User: How can a nanobody grip a surface where greasy side chains sit among charges and exposed backbone? The target is a PIN-family toxin component of a Pseudomonadota toxin-antitoxin system.

Target: MRIVVDTNVFVSAALKDKSLPSIALHLTTQRAVLLKSVATEKQLLEVIARPYLASLIAAATSDWFKQLMAKAELVSITEKIAACRDTTDDKFLELAVNGHADFILTGDADLLVLNPFRGIPIVAPATFVQGASR

Starting nanobody: QVQLVESGGGSVQPGESLRLSCQASGRLSDIETVAWYRQAPGKQRELVARIYGFFLIRYGDSAWGRFTISRDNTRNTVYLQMTSLNVEDTAVYYCNGDRNFFPSPGSDDGYWGRGTQVTVSS

Folding the sequences together gives this model.
Amino acid sequence: MRIVVDTNVFVSAALKDKSLPSIALHLTTQRAVLLKSVATEKQLLEVIARPYLASLIAAATSDWFKQLMAKAELVSITEKIAACRDTTDDKFLELAVNGHADFILTGDADLLVLNPFRGIPIVAPATFVQGASR
Amino acid sequence: QVQLVESGGGSVQPGESLRLSCQASGRLSDIETVAWYRQAPGKQRELVARIYGFFLIRYGDSAWGRFTISRDNTRNTVYLQMTSLNVEDTAVYYCNGDRNFFPSPGSDDGYWGRGTQVTVSS
Repeated sequence: MRIVVDTNVFVSAALKDKSLPSIALHLTTQRAVLLKSVATEKQLLEVIARPYLASLIAAATSDWFKQLMAKAELVSITEKIAACRDTTDDKFLELAVNGHADFILTGDADLLVLNPFRGIPIVAPATFVQGASR
Repeated sequence: QVQLVESGGGSVQPGESLRLSCQASGRLSDIETVAWYRQAPGKQRELVARIYGFFLIRYGDSAWGRFTISRDNTRNTVYLQMTSLNVEDTAVYYCNGDRNFFPSPGSDDGYWGRGTQVTVSS
């Protein structure tokens, strides 16, 4: 199983332990191949380094995310995608298509409205946890 | 031990529809992940469609928009409804099942049917 995770799922998981985003992130990263692109890795590392968020995120959680990014499969983006209302979110669709993802995990309504994208399901953390916990 | 037996293959003309069935010998409800794969002569086996658990459906690029996977646990059956068939859909179609929501790496893991031939020719 190959997955794409929206930056905001990482941030939500970091800010609230045992939340649905945190549970979904743990389930997927323990048992699936996490995909990254240059753009998605850069965005995550930049966001968690912002002074406000860095003060709220436990050092162990930040180290865990850096380990996840180091182990993630790097995907080269050869096919560009222009589908989101917010074009800055197109990077997650590009990653999923070029990386042959099995799904995209996100709470972002602008991505969720595109579900499924070219046969790739886009699911919220709550929906994923409910289905995977059966 | 679950055994999977495919049926419904055959010869059709381009533009026609075909429904494949996969009968499980055990309880299909014990199988978390079900899929259809296909292999054309001289090509690698490729994913057609997969259901993770009972809700998360992944389609392969060639199947998206034309094919529909479903499962009926009361009949112990997995279906593949194929529409708008073309010659490139000619292949042996394999049913696959895994007890886990997260299948092992690679498409060779779990329970496999022996396959059913689909031939699309004018």

Advisor: It has to cover nonpolar surface without stranding polar groups. All structures and binding outcomes here are computed, with no experimental test. Numbering runs sequentially along each chain, not by an antibody scheme, and every mutation is in the binder.

User: What does p.Phe102Tyr do in CDR3? Phe102 touches target Met1, Arg31 and Ala32.

Advisor: It gives a predicted gain and becomes the baseline. Tyr102 keeps Met1 and Arg31, reaches target Phe103, Phe128, Gly131 and Ala132, and hydrogen-bonds to Phe128's backbone. The hydroxyl probably adds a polar anchor while preserving aromatic packing.

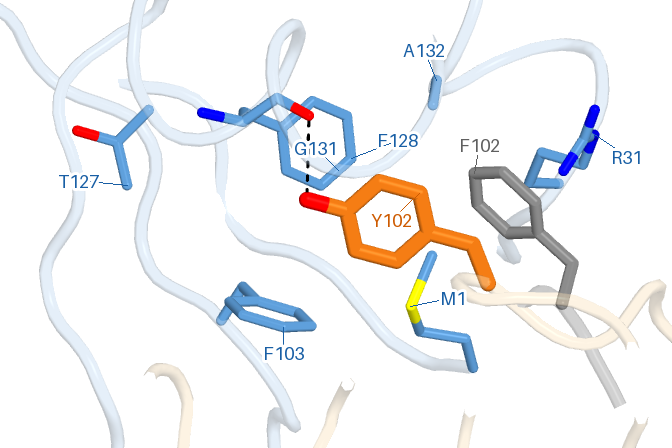
p.Phe102Tyr near target Met1, Arg31 and Phe128, with the old side chain gray, the new one orange and the target blue. Throughout, dashed lines are the polar contacts of just the one model drawn; the text counts only contacts that most of the models share.

User: Next, p.Tyr59Ile with p.Tyr102Val? Tyr59, in CDR2, makes a backbone hydrogen bond with target Gly119, and Tyr102 has the contacts just described.

Advisor: The pair is much less likely to bind, by the model, and has no reliable placement. Valine may be too short to replace the ring, but either mutation could be responsible.

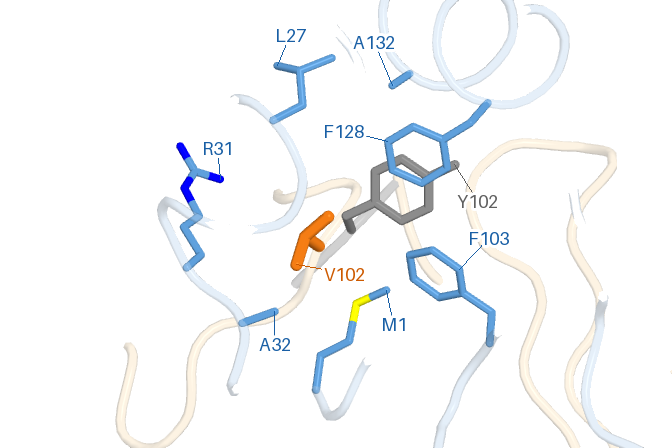
p.Tyr102Val near target Met1, Arg31 and Phe128.

User: And p.Arg58Ser? This CDR2 arginine forms a salt bridge with target Asp102, hydrogen-bonds to Ala101's backbone and touches Pro121.

Advisor: A large predicted loss follows, with the docking uncertain. Serine presumably lacks both the reach and the charge to pair with the aspartate.

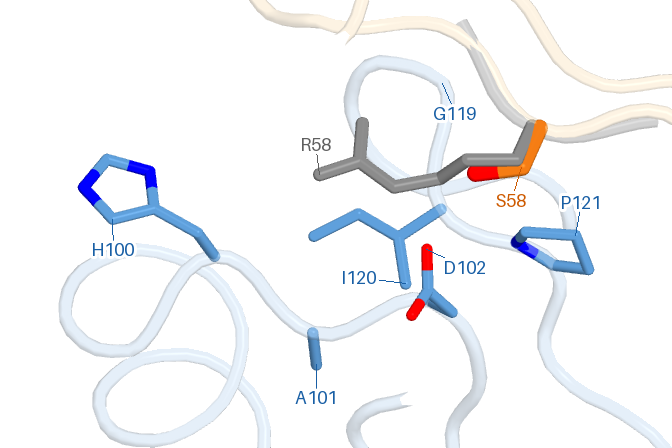
p.Arg58Ser near target Ala101, Asp102 and Pro121.

User: What about p.Tyr59Leu with p.Tyr102Glu, changing the tyrosines against target Gly119 and Phe128?

Advisor: It underperforms badly in silico, with no dependable pose. A carboxylate may be costly among nonpolar neighbors, though Leu59 could contribute.

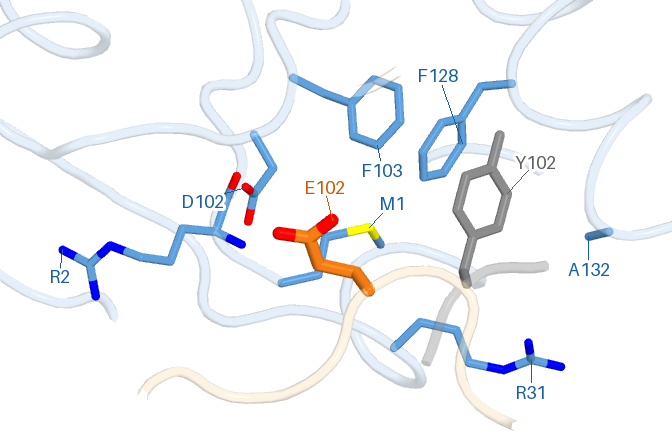
p.Tyr102Glu laid onto the earlier pose, near target Met1, Arg31 and Phe128.

User: And p.Tyr59Ala with p.Tyr102Glu, at those same contacts?

Advisor: The predicted loss is again large and the placement unresolved. Glu102 is the shared suspect, but both trials also remove Tyr59's ring.

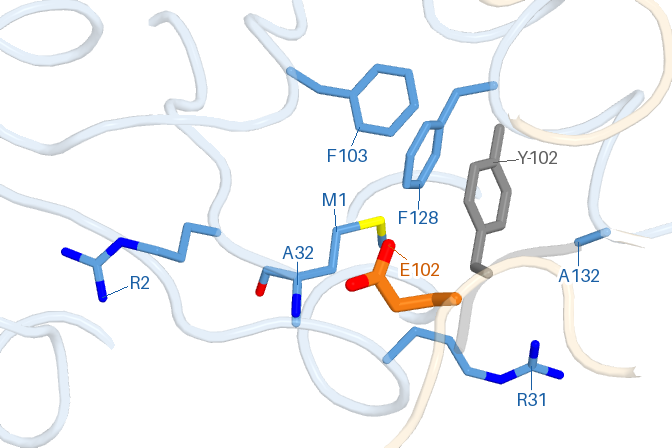
p.Tyr102Glu laid onto the earlier pose, near target Arg31, Phe103 and Phe128.

User: How about p.Phe54Asp with p.Pro105Asp? Phe54, in CDR2, has no lasting contact now, while Pro105, in CDR3, touches target Arg31 and Ala32.

Advisor: This outperforms the baseline in silico and replaces it. Asp54 grazes target Arg134, Asp105 has no stable partner, and binder Phe55 trades target Thr127 for Arg134. Negative charge near arginines might help, but the contacts explain little.

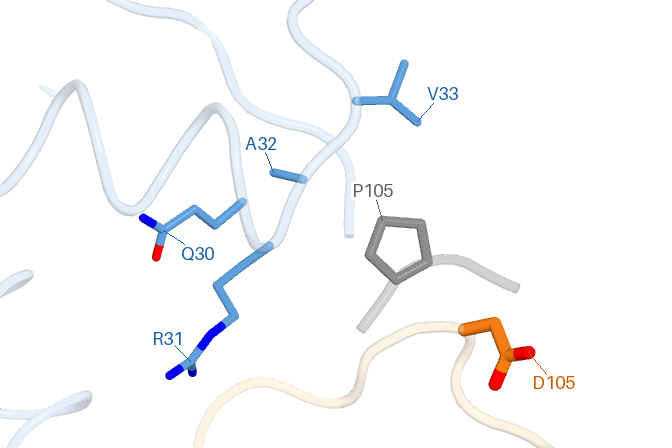
p.Pro105Asp near target Arg31 and Ala32.

User: What of p.Arg50His with p.Tyr59Trp in CDR2? Arg50 forms a salt bridge with target Asp102, and Tyr59 bonds to Gly119's backbone.

Advisor: By the model, binding is far less likely, and no clear pose emerges. Histidine, shorter and mostly neutral, probably cannot sustain the bridge, though tryptophan's bulk may also matter.

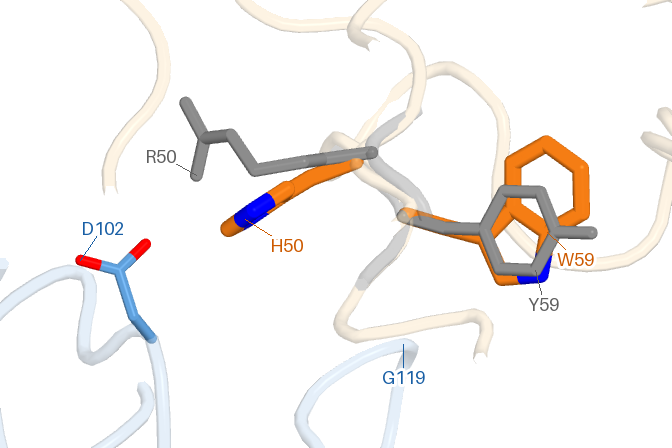
p.Arg50His and p.Tyr59Trp laid onto the earlier pose, near target Asp102 and Gly119.

User: And p.Arg58Leu with p.Phe101Asp? Arg58 pairs with target Asp102, while Phe101, in CDR3, touches target Gly131 and Arg134.

Advisor: Together they bring a steep predicted loss and an uncertain pose. Leucine cannot form a salt bridge and aspartate removes a nonpolar ring, so either could hurt.

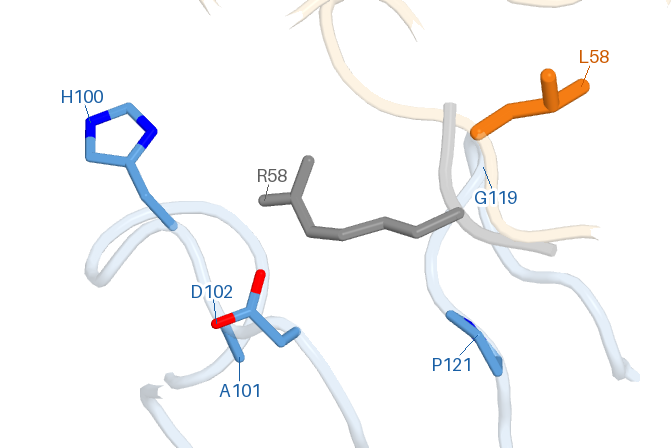
p.Arg58Leu laid onto the earlier pose, near target Ala101, Asp102 and Pro121.

User: Suppose p.Arg58Leu comes with p.Ile57Trp? Ile57, beside that bridging arginine, only brushes target Gly119 and Pro121.

Advisor: This also underperforms heavily in silico, without a trustworthy placement. Losing arginine's charge would fit every trial at position 58, so Trp57's own effect is unknown.

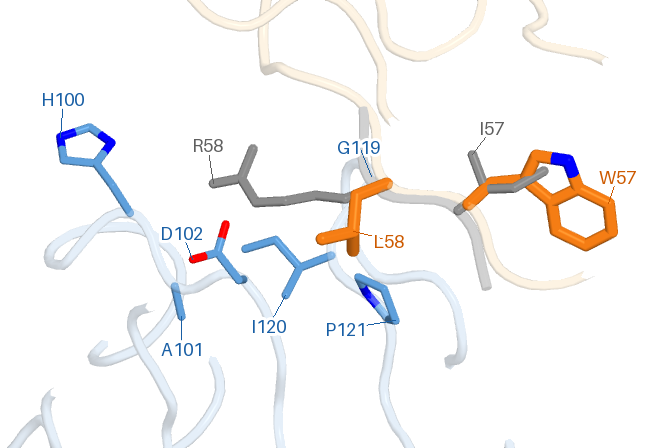
p.Arg58Leu and p.Ile57Trp laid onto the earlier pose, near target Asp102, Gly119 and Pro121.

User: Then p.Arg50Asn with p.Tyr52Leu? Arg50 bridges to target Asp102, and Tyr52, also in CDR2, rests against target Phe103.

Advisor: The design is much less likely to bind, by the model, which cannot place it reliably. Removing the charge, the ring or both could account for that.

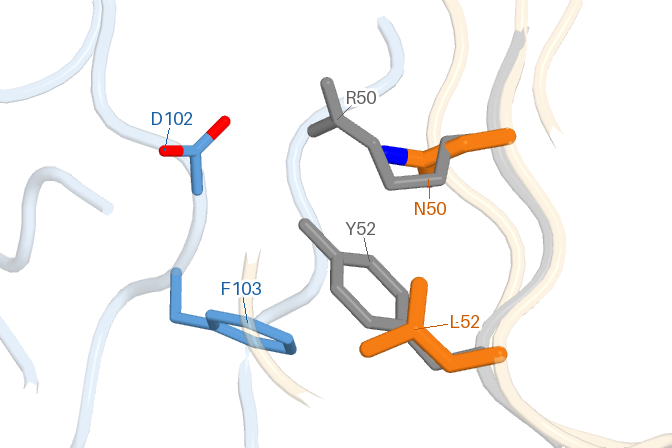
p.Arg50Asn and p.Tyr52Leu laid onto the earlier pose, near target Asp102 and Phe103.

User: What happens with p.Tyr52Phe and p.Phe55Trp? The old CDR2 rings touch target Phe103 and Arg134, respectively.

Advisor: A predicted gain makes this the baseline. Phe52 meets target Met1 and Asp102. Trp55 covers target Val123, Phe128 and Gly131 and hydrogen-bonds to Gly131's backbone, while binder Phe101 reaches Met1 and Phe128. Binder Glu32 loses its salt bridge to Arg134, and Arg58 its bond to Ala101. Broader nonpolar packing plausibly compensates, but the credit cannot be divided.

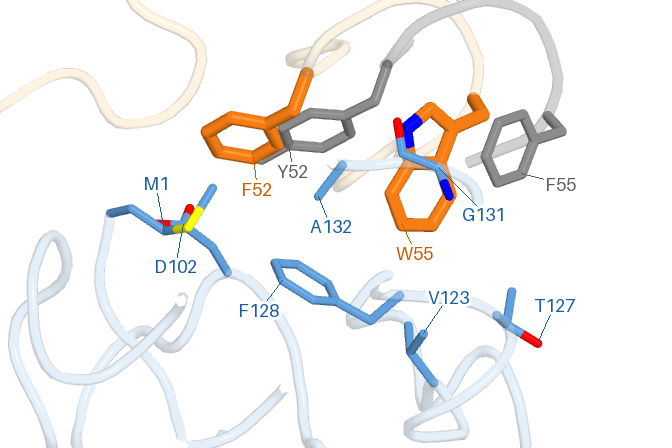
p.Tyr52Phe and p.Phe55Trp near target Met1, Asp102, Val123 and Phe128.

User: And p.Leu56Trp? This CDR2 leucine nestles against target Phe103 and Pro121.

Advisor: The predicted loss is large, and the pose becomes doubtful. The space probably cannot accommodate an indole ring.

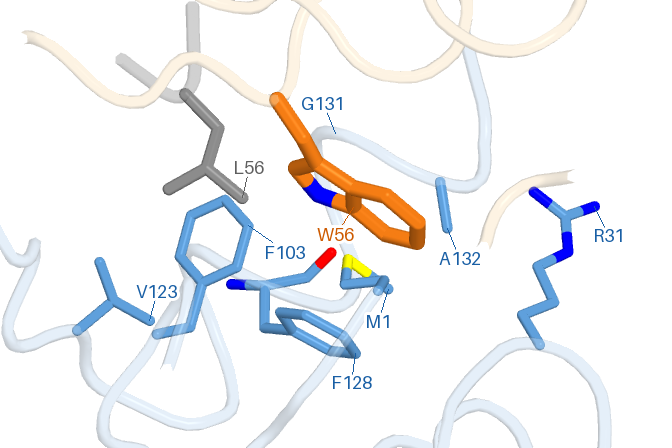
p.Leu56Trp near target Phe103, Val123 and Phe128.

User: What about p.Pro103Ala in CDR3? The proline makes a backbone hydrogen bond with target Met1.

Advisor: The variant is more likely to bind, by the model, and is carried forward. Ala103 keeps the bond, Tyr102 adds its own backbone bond to Met1, and Trp55 reaches target Thr127. Removing proline's constraint may let the loop align with the target's N-terminus.

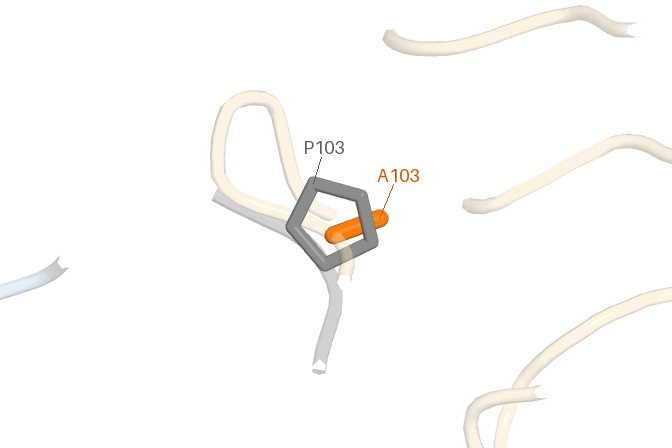
p.Pro103Ala, with no target residue close enough to draw.

User: Next, p.Phe52Leu with p.Ser104Asn? Phe52 contacts target Met1 and Asp102, and Ser104, in CDR3, skims Met1.

Advisor: They underperform sharply in silico. Leu52 has no lasting contact, Asn104 still skims Met1, and binder Phe101 loses target Phe128 and Ala132. The missing ring seems the likelier cause, though this trial cannot separate the two.

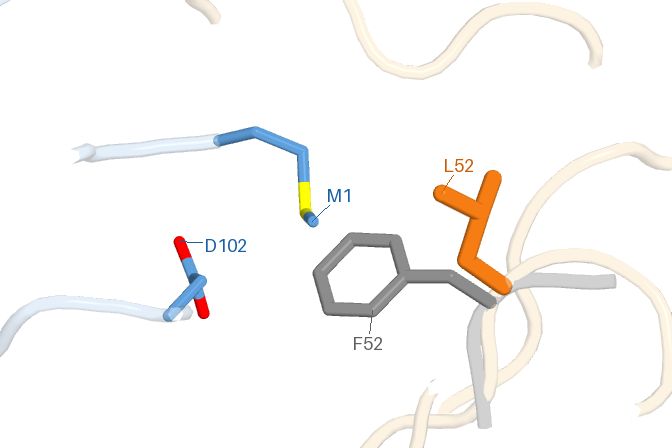
p.Phe52Leu near target Met1 and Asp102.

User: How does p.Tyr102Lys fare? Tyr102 now touches target Met1, Arg31 and Phe128, besides its backbone bond to Met1.

Advisor: It brings a large predicted loss. Lys102 only grazes Met1 and Arg31, and binder Ala103's backbone bond disappears. A flexible, charged chain probably cannot replace the ring's packing.

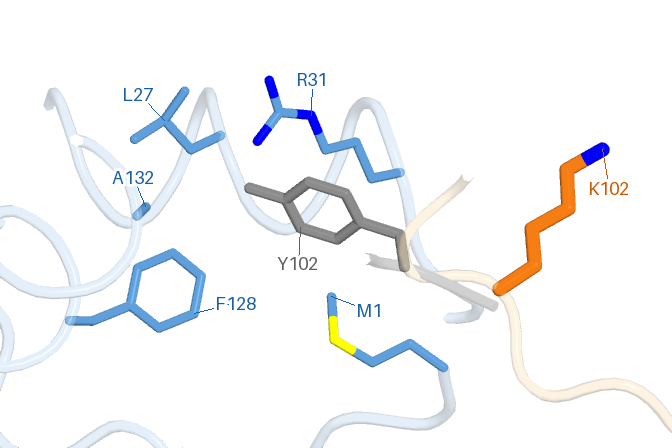
p.Tyr102Lys near target Met1, Arg31 and Phe128.

User: And the opposite charge at those contacts, p.Tyr102Asp?

Advisor: Binding is again far less likely, by the model. The new aspartate keeps the backbone bond to Met1 but none of the packing, and Ala103's bond goes. With either charge faring poorly, the ring appears to be what matters.

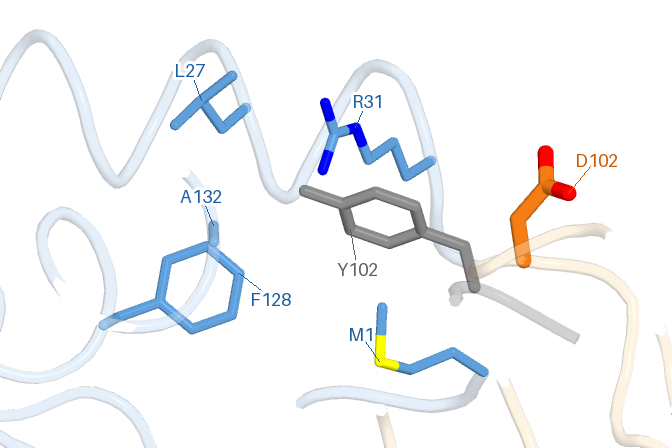
p.Tyr102Asp near target Met1, Arg31 and Phe128.

User: What does p.Ser104Asn do alone, where serine lightly touches target Met1?

Advisor: The prediction is essentially unchanged, so the baseline stays. Asn104 brushes target Met1 and Val33. This suggests that Leu52 causes the loss when the two are combined.

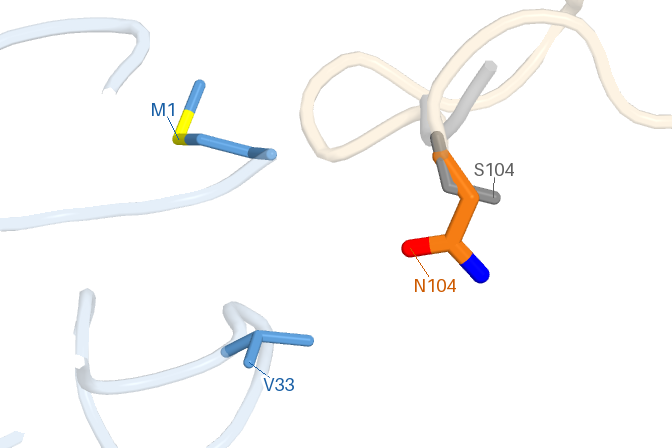
p.Ser104Asn near target Met1 and Val33.

User: Which design is best overall?

Advisor: The one carrying p.Tyr52Phe, p.Phe54Asp, p.Phe55Trp, p.Phe102Tyr, p.Pro103Ala and p.Pro105Asp. It far outperforms the start in silico, with a confidently modeled interface.

Its sequence: QVQLVESGGGSVQPGESLRLSCQASGRLSDIETVAWYRQAPGKQRELVARIFGDWLIRYGDSAWGRFTISRDNTRNTVYLQMTSLNVEDTAVYYCNGDRNFYASDGSDDGYWGRGTQVTVSS

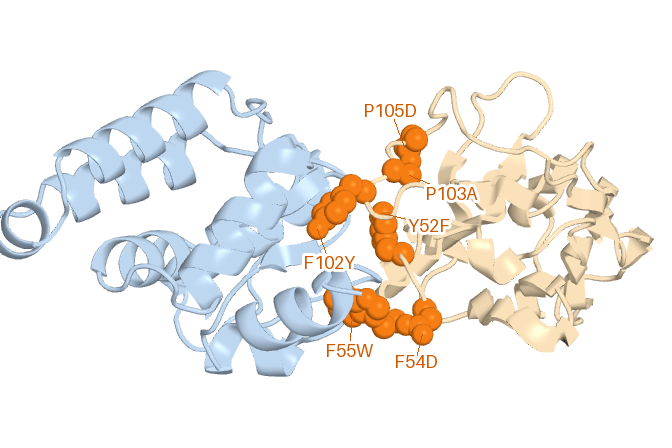
The final complex, target pale blue and binder pale orange, with side chains that differ from the start as orange spheres.

User: So what does this target want from a binder?

Advisor: The predictions favor arginines at binder positions 58 and 50 to pair with target Asp102, although position 50 is never changed alone. They favor aromatic rings at 52, 55, 101 and 102 over the patch around target Met1 and Phe128, with tyrosine preferred at 102, and a compact leucine at 56 against target Phe103 and Pro121.

Backbone bonds complete the modeled interface: binder Tyr59 to target Gly119, and binder Tyr102 and Ala103 to target Met1, with alanine favored over proline at 103. Framework Trp64 covers target Pro116, Arg118 and Gly119, but no trial changes it. Peripheral positions 54, 104 and 105 appear to accept polar side chains. The predictions argue against removing the arginines, losing the ring at 52, crowding 56 or putting a charge at 102.